Interviewer: What surface does this minibinder cover on its target, an antitoxin SocA-like Panacea domain-containing protein from Pseudomonadota?

The target sequence is: MNKLREIVRFLVAHYPHKKELSKARLTKMVYIADWKCALAYGYQLTDIRWQFNHYGPYVDEVIDAAYEDPEIDVVSTTNMYGHPKVLINSKLHHNDFRLSQGEIHILRHVIDETVNMYWDEFIKYVYSSYPITSQNRYSELDLPKLAQQYHSLQRT

The 86-residue starting binder is: MTDEEIKKSAKEAFEILLESFKGDEEDYSLAKEAVAEIAGVSASLSDKAIIDALIDAYSASELRRIQNDRFEDAWNPDFFKFLRRR

In silico complex, binder last:
Amino acid sequence: MNKLREIVRFLVAHYPHKKELSKARLTKMVYIADWKCALAYGYQLTDIRWQFNHYGPYVDEVIDAAYEDPEIDVVSTTNMYGHPKVLINSKLHHNDFRLSQGEIHILRHVIDETVNMYWDEFIKYVYSSYPITSQNRYSELDLPKLAQQYHSLQRT
Amino acid sequence: MTDEEIKKSAKEAFEILLESFKGDEEDYSLAKEAVAEIAGVSASLSDKAIIDALIDAYSASELRRIQNDRFEDAWNPDFFKFLRRR
Repeated sequence: MNKLREIVRFLVAHYPHKKELSKARLTKMVYIADWKCALAYGYQLTDIRWQFNHYGPYVDEVIDAAYEDPEIDVVSTTNMYGHPKVLINSKLHHNDFRLSQGEIHILRHVIDETVNMYWDEFIKYVYSSYPITSQNRYSELDLPKLAQQYHSLQRT
Repeated sequence: MTDEEIKKSAKEAFEILLESFKGDEEDYSLAKEAVAEIAGVSASLSDKAIIDALIDAYSASELRRIQNDRFEDAWNPDFFKFLRRR
């Protein structure tokens, strides 16, 4: 609970392209962080029960955490074509987060790895991850278990 | 990346988009109509035909802009609220 709030705050505060962070990208970055944590350590950073639905790896919890956070602006706007666009910005001006160095390392790596991906590259990156390639759509993704399965395939 | 590589990547991303929504007939129909409209073709065509038409109609940079500006939100429920109000 508190961990998800800190993770969302960290990602929004440290995302370098201000006014370009979408709901979809934020949610997928948290998914990637949980997957990388499961690969490295055998557990998720968050307690999220990830779903594989038609939005891909998805839950409402990440965006809900952003909406509920007084240190985060969730701004509704309209692009030049009349399409709604929601952007997520941080009001924070400090780096005092209740996160371990290992957790911060994972989150910075997620930002660094994805920040220069165009959306086509980003969504392909997400859909190439083992949980998505190995599981049926409309299932819950048990990332720690899937990480164990993935490592078994690599060790032989 | 070359323009050909960018177009191939965009094509693959649109394929992921339409395939993702096949499990929800209403959302799939709306997404397919949106892509067909931008491509300037009938939504009654196959997914492949619509996507091929889209890739042929636009430059590599335009395809990336279209995805970022018009389809990134398809990976959240807000997108379909907009399409219904179009």

Designer: It covers a helical stretch of the target from Y118 to Y127, a loop bearing H54 and Y55, the area around K23, and a strand-and-loop segment from N79 to K85. All structures here are predicted, and the binding outcomes are computed from them rather than measured. Each round compares an edit with the parent, the best design so far.

Interviewer: How does the binder fare with N to W at position 76?

Designer: It is predicted to bind far worse. In the parent, this loop asparagine rests against target K23. The variant cannot be placed reliably on the target, so there are no new contacts to interpret. Tryptophan may simply be too bulky here.

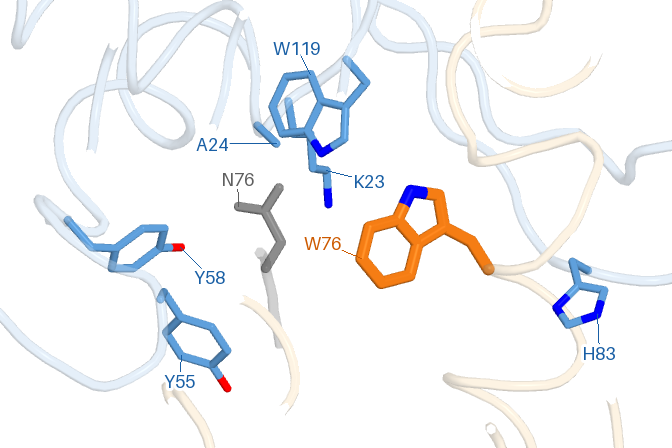
N to W at position 76, laid onto the parent's pose, with the old side chain gray, the new one orange, and target K23, A24, Y55, Y58, H83 and W119 blue. The close-ups each come from a single predicted structure, whose polar contacts are dashed; some don't hold up in repeat predictions, and the text doesn't count them.

Interviewer: What about R to I at position 70, in helix 4?

Designer: The modelled interaction gets much stronger, and this variant becomes the parent. Arginine lies against target H83, whereas isoleucine meets target N79, M80 and Y81, a patch that plausibly suits a compact hydrophobic group. Binder A13, F14 and L17 also gain contact with target W119, although some hydrogen bonds elsewhere disappear.

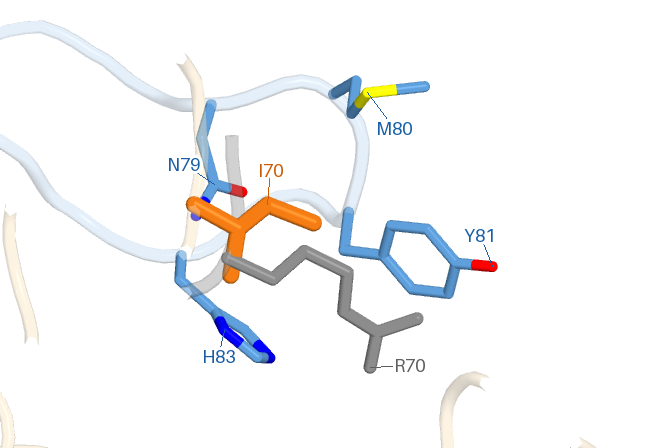
R to I at position 70, with target N79, M80, Y81 and H83.

Interviewer: And R to V at position 64, in the same helix?

Designer: That is expected to reduce affinity sharply. Both side chains touch target Y118, but binder E72 loses contact with target W119. The contacts explain little, though arginine's charge may suit the nearby acidic target residues D120 and E121.

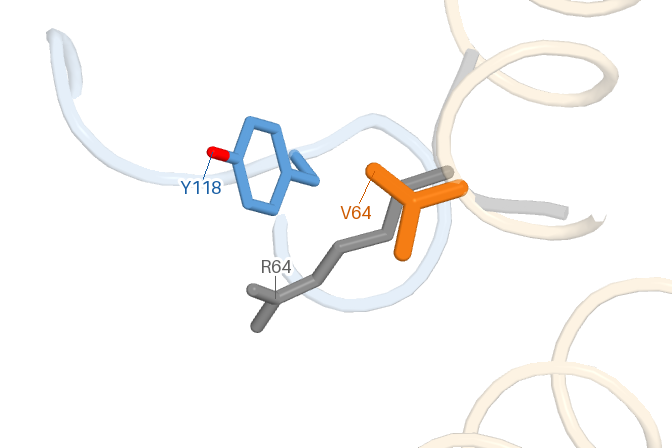
R to V at position 64, with target Y118.

Interviewer: What happens with S to N at position 20, in helix 1?

Designer: The variant is much less likely to bind, by the model. Serine hydrogen-bonds to the backbone of target H54, while asparagine instead touches and hydrogen-bonds to target Y127 and R137. I infer that a small residue reaching that backbone is worth more than the replacement contacts.

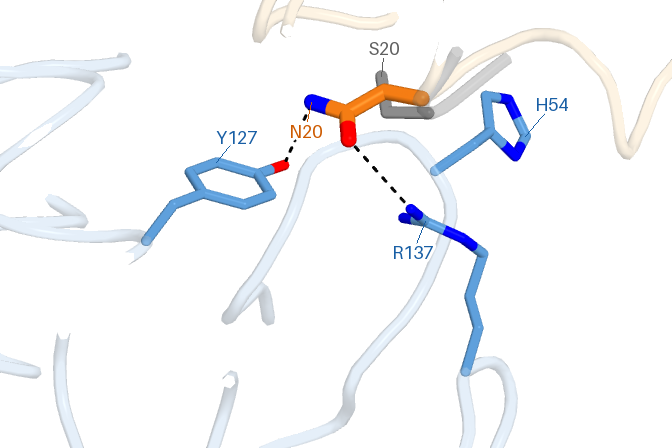
S to N at position 20, with target H54, Y127 and R137.

Interviewer: How about D to V at position 78, in helix 5?

Designer: The edit is predicted to be deleterious. Aspartate forms a salt bridge with target K23, and valine only grazes that lysine. Losing the charge pair is the likely cost.

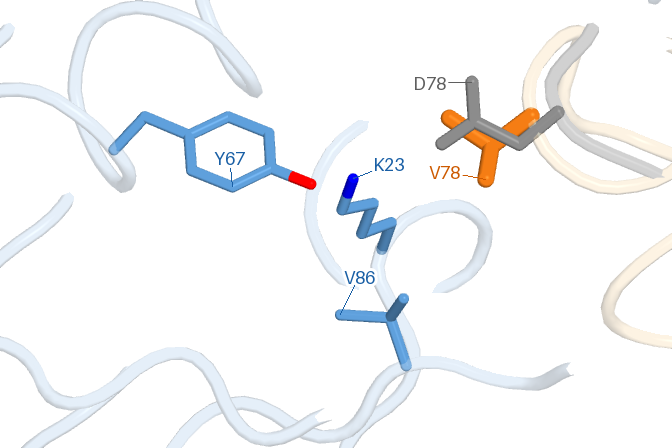
D to V at position 78, with target K23, Y67 and V86.

Interviewer: What does A to I at position 13 do?

Designer: The modelled interaction gets much weaker. This helix 1 alanine sits against target W119 and D120; isoleucine meets target D120, I123 and K124. Despite gains elsewhere, its binder neighbours S9, F14 and I16 each lose a contact, suggesting that extra bulk disturbs the seating of the helix.

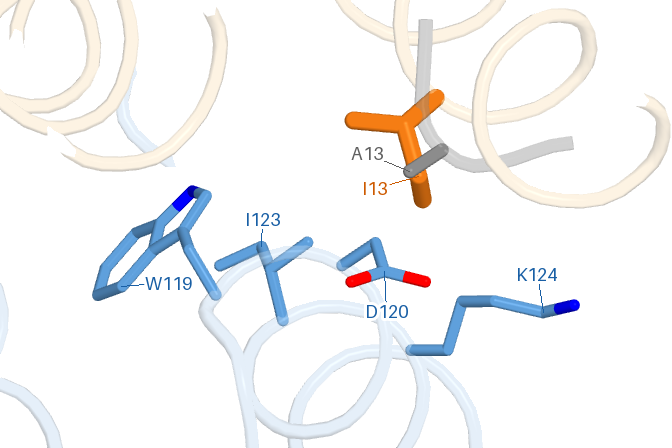
A to I at position 13, with target W119, D120, I123 and K124.

Interviewer: And A to L at position 34, in helix 2?

Designer: This variant is predicted to bind better and becomes the parent, carrying both I70 and L34. Alanine has no consistent target contact, and leucine only brushes target H83, so direct contacts hardly explain the gain. Leucine might improve the binder's own packing.

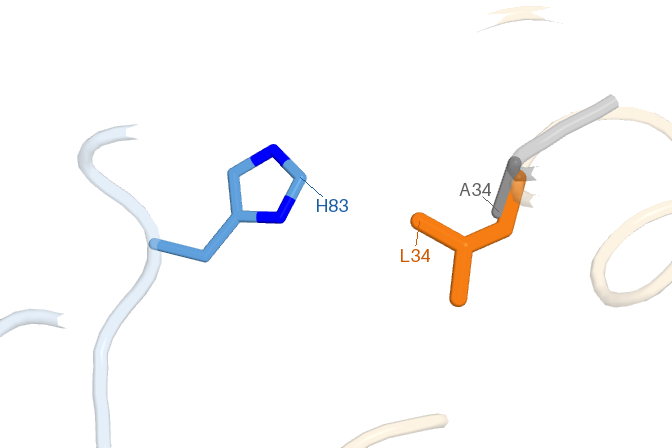
A to L at position 34, with target H83.

Interviewer: In that helix again, what about D to T at position 27?

Designer: It is predicted to be neutral, so the parent stays. Aspartate hydrogen-bonds to target H54 and Y55, while threonine just leans on that histidine. Those bonds may be dispensable, or offset by changes such as a new bond from binder S20 to target Y127.

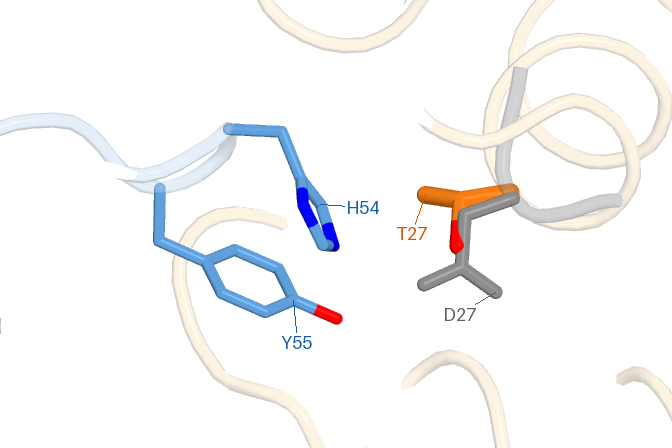
D to T at position 27, with target H54 and Y55.

Interviewer: How does P to L at position 77 turn out?

Designer: It is expected to reduce affinity. Proline, at the start of helix 5, nestles against target Y55 and Y58, and leucine keeps only the first of these. The compact, rigid ring probably fits the pair of tyrosines better.

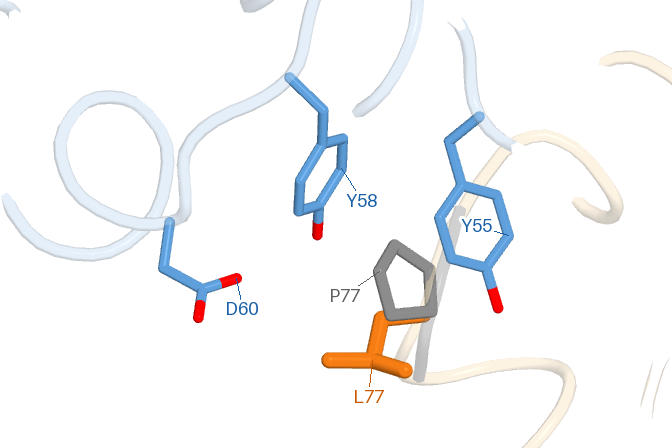
P to L at position 77, with target Y55, Y58 and D60.

Interviewer: What comes of Q to L at position 67, in helix 4?

Designer: Predicted binding is about the same, and the edit is not kept. Glutamine contacts target W119 and D120 and hydrogen-bonds to the latter's backbone. Leucine scarcely reaches either, so these contacts appear replaceable, perhaps because others rearrange.

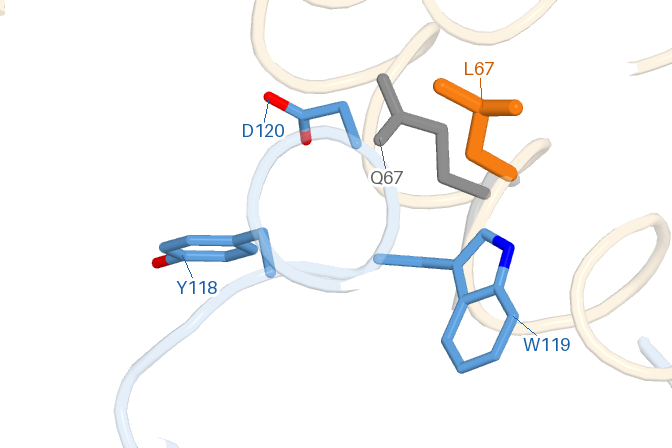
Q to L at position 67, with target Y118, W119 and D120.

Interviewer: Back at position 70, what about I to Y?

Designer: The variant is predicted to bind much worse. In this parent, isoleucine lies against target N79 and M80. Tyrosine trades the methionine for target Y81 and H83, hydrogen-bonding to the histidine. Meanwhile, binder W75 loses its contact with target A24 and its bond to the target Y55 backbone. Like arginine, tyrosine may be too long and polar for this spot.

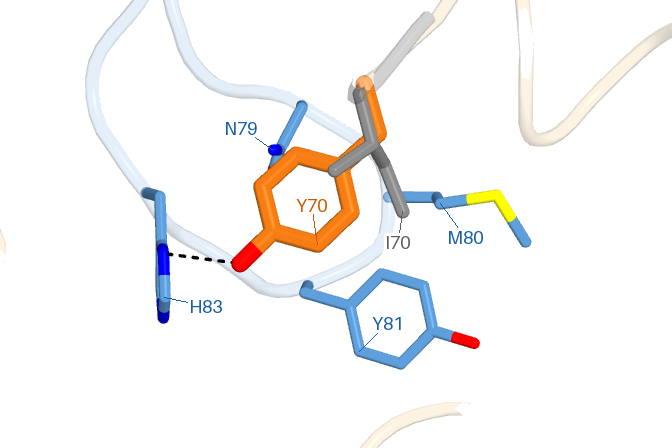
I to Y at position 70, with target N79, M80, Y81 and H83.

Interviewer: And F to K at position 21, in helix 1?

Designer: By the model, it is about as likely to bind, and the parent is retained. Phenylalanine rests on target H54 and Y55, whereas lysine hydrogen-bonds to the histidine's backbone. A polar contact seems able to stand in for aromatic packing here.

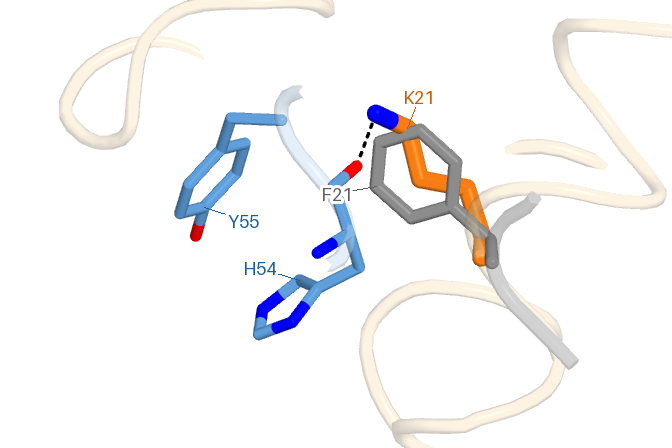
F to K at position 21, with target H54 and Y55.

Interviewer: What is the effect of F to V at position 82, in helix 5?

Designer: The modelled interaction is essentially unchanged, so phenylalanine stays. It spans target H83 and P84, while valine reaches only the proline. A smaller hydrophobic side chain apparently suffices.

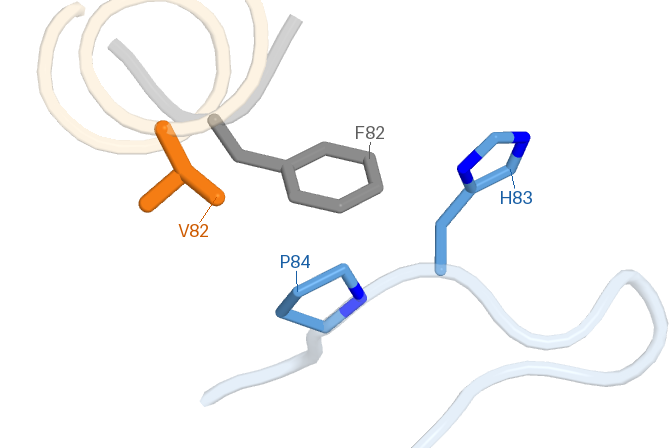
F to V at position 82, with target H83 and P84.

Interviewer: How does the round with W to E at position 75 go?

Designer: The edit is predicted to be strongly deleterious. This loop tryptophan sits among target A24, K28, Y55, F122, I123, V126 and Y127, and hydrogen-bonds to the Y55 backbone. Glutamate touches target Y55 and W119 and bonds to Y127, and the binder shifts position. A smaller, charged group presumably cannot fill this largely hydrophobic pocket.

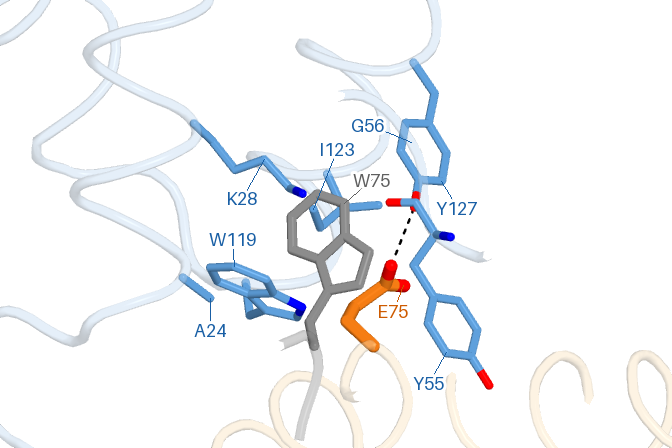
W to E at position 75, with target A24, K28, Y55, G56, W119, I123 and Y127.

Interviewer: What about S to R at position 20?

Designer: That variant is predicted to bind worse. Serine's bond to the target H54 backbone gives way to contact with target Y127 and a backbone hydrogen bond with target R137. As with asparagine, the larger residue may fit less well, and its positive charge close to that target arginine could add repulsion.

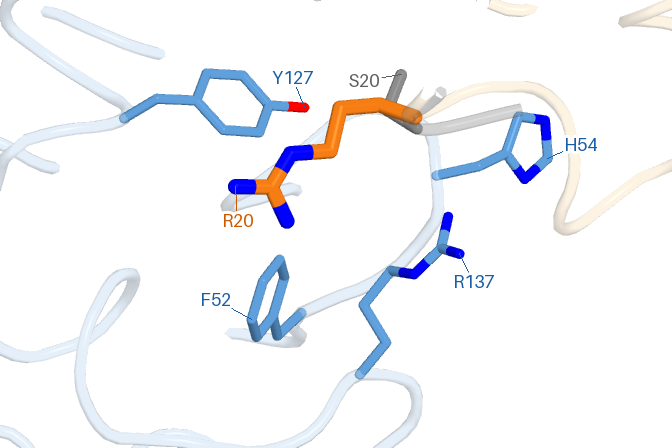
S to R at position 20, with target F52, H54, Y127 and R137.

Interviewer: Which design ranks highest overall?

Designer: The one combining R to I at position 70 with A to L at position 34. It is predicted to bind far better than the start, with a confidently modelled interface.

Its sequence is: MTDEEIKKSAKEAFEILLESFKGDEEDYSLAKELVAEIAGVSASLSDKAIIDALIDAYSASELRRIQNDIFEDAWNPDFFKFLRRR

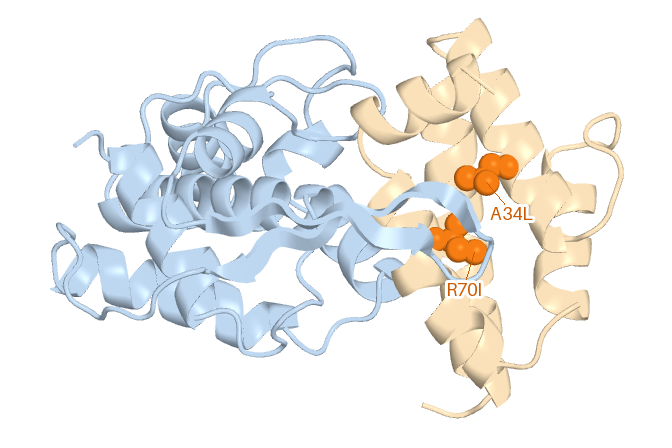
The final complex, with the target pale blue, the binder pale orange, and binder L34 and I70 as orange spheres.

Interviewer: So what does this target want from a binder?

Designer: The predictions favor tryptophan at binder position 75, filling the pocket around target Y55 and I123, and a compact hydrophobic residue at 70, beside target N79 and M80. They prefer small side chains at two helix 1 positions: alanine at 13 against target W119 and D120, and serine at 20 by the target H54 backbone. They also favor proline at 77 against the target tyrosines and aspartate at 78 paired with target K23. Arginine at 64 and leucine at 34 are preferred for less clear reasons.

Binder positions 21, 27, 67 and 82 each tolerate the one substitution tried. The predictions argue against added bulk at 13, 20 or 76, arginine or tyrosine at 70, an acid in the tryptophan's pocket, and swapping the charged residues at 64 or 78 for valine.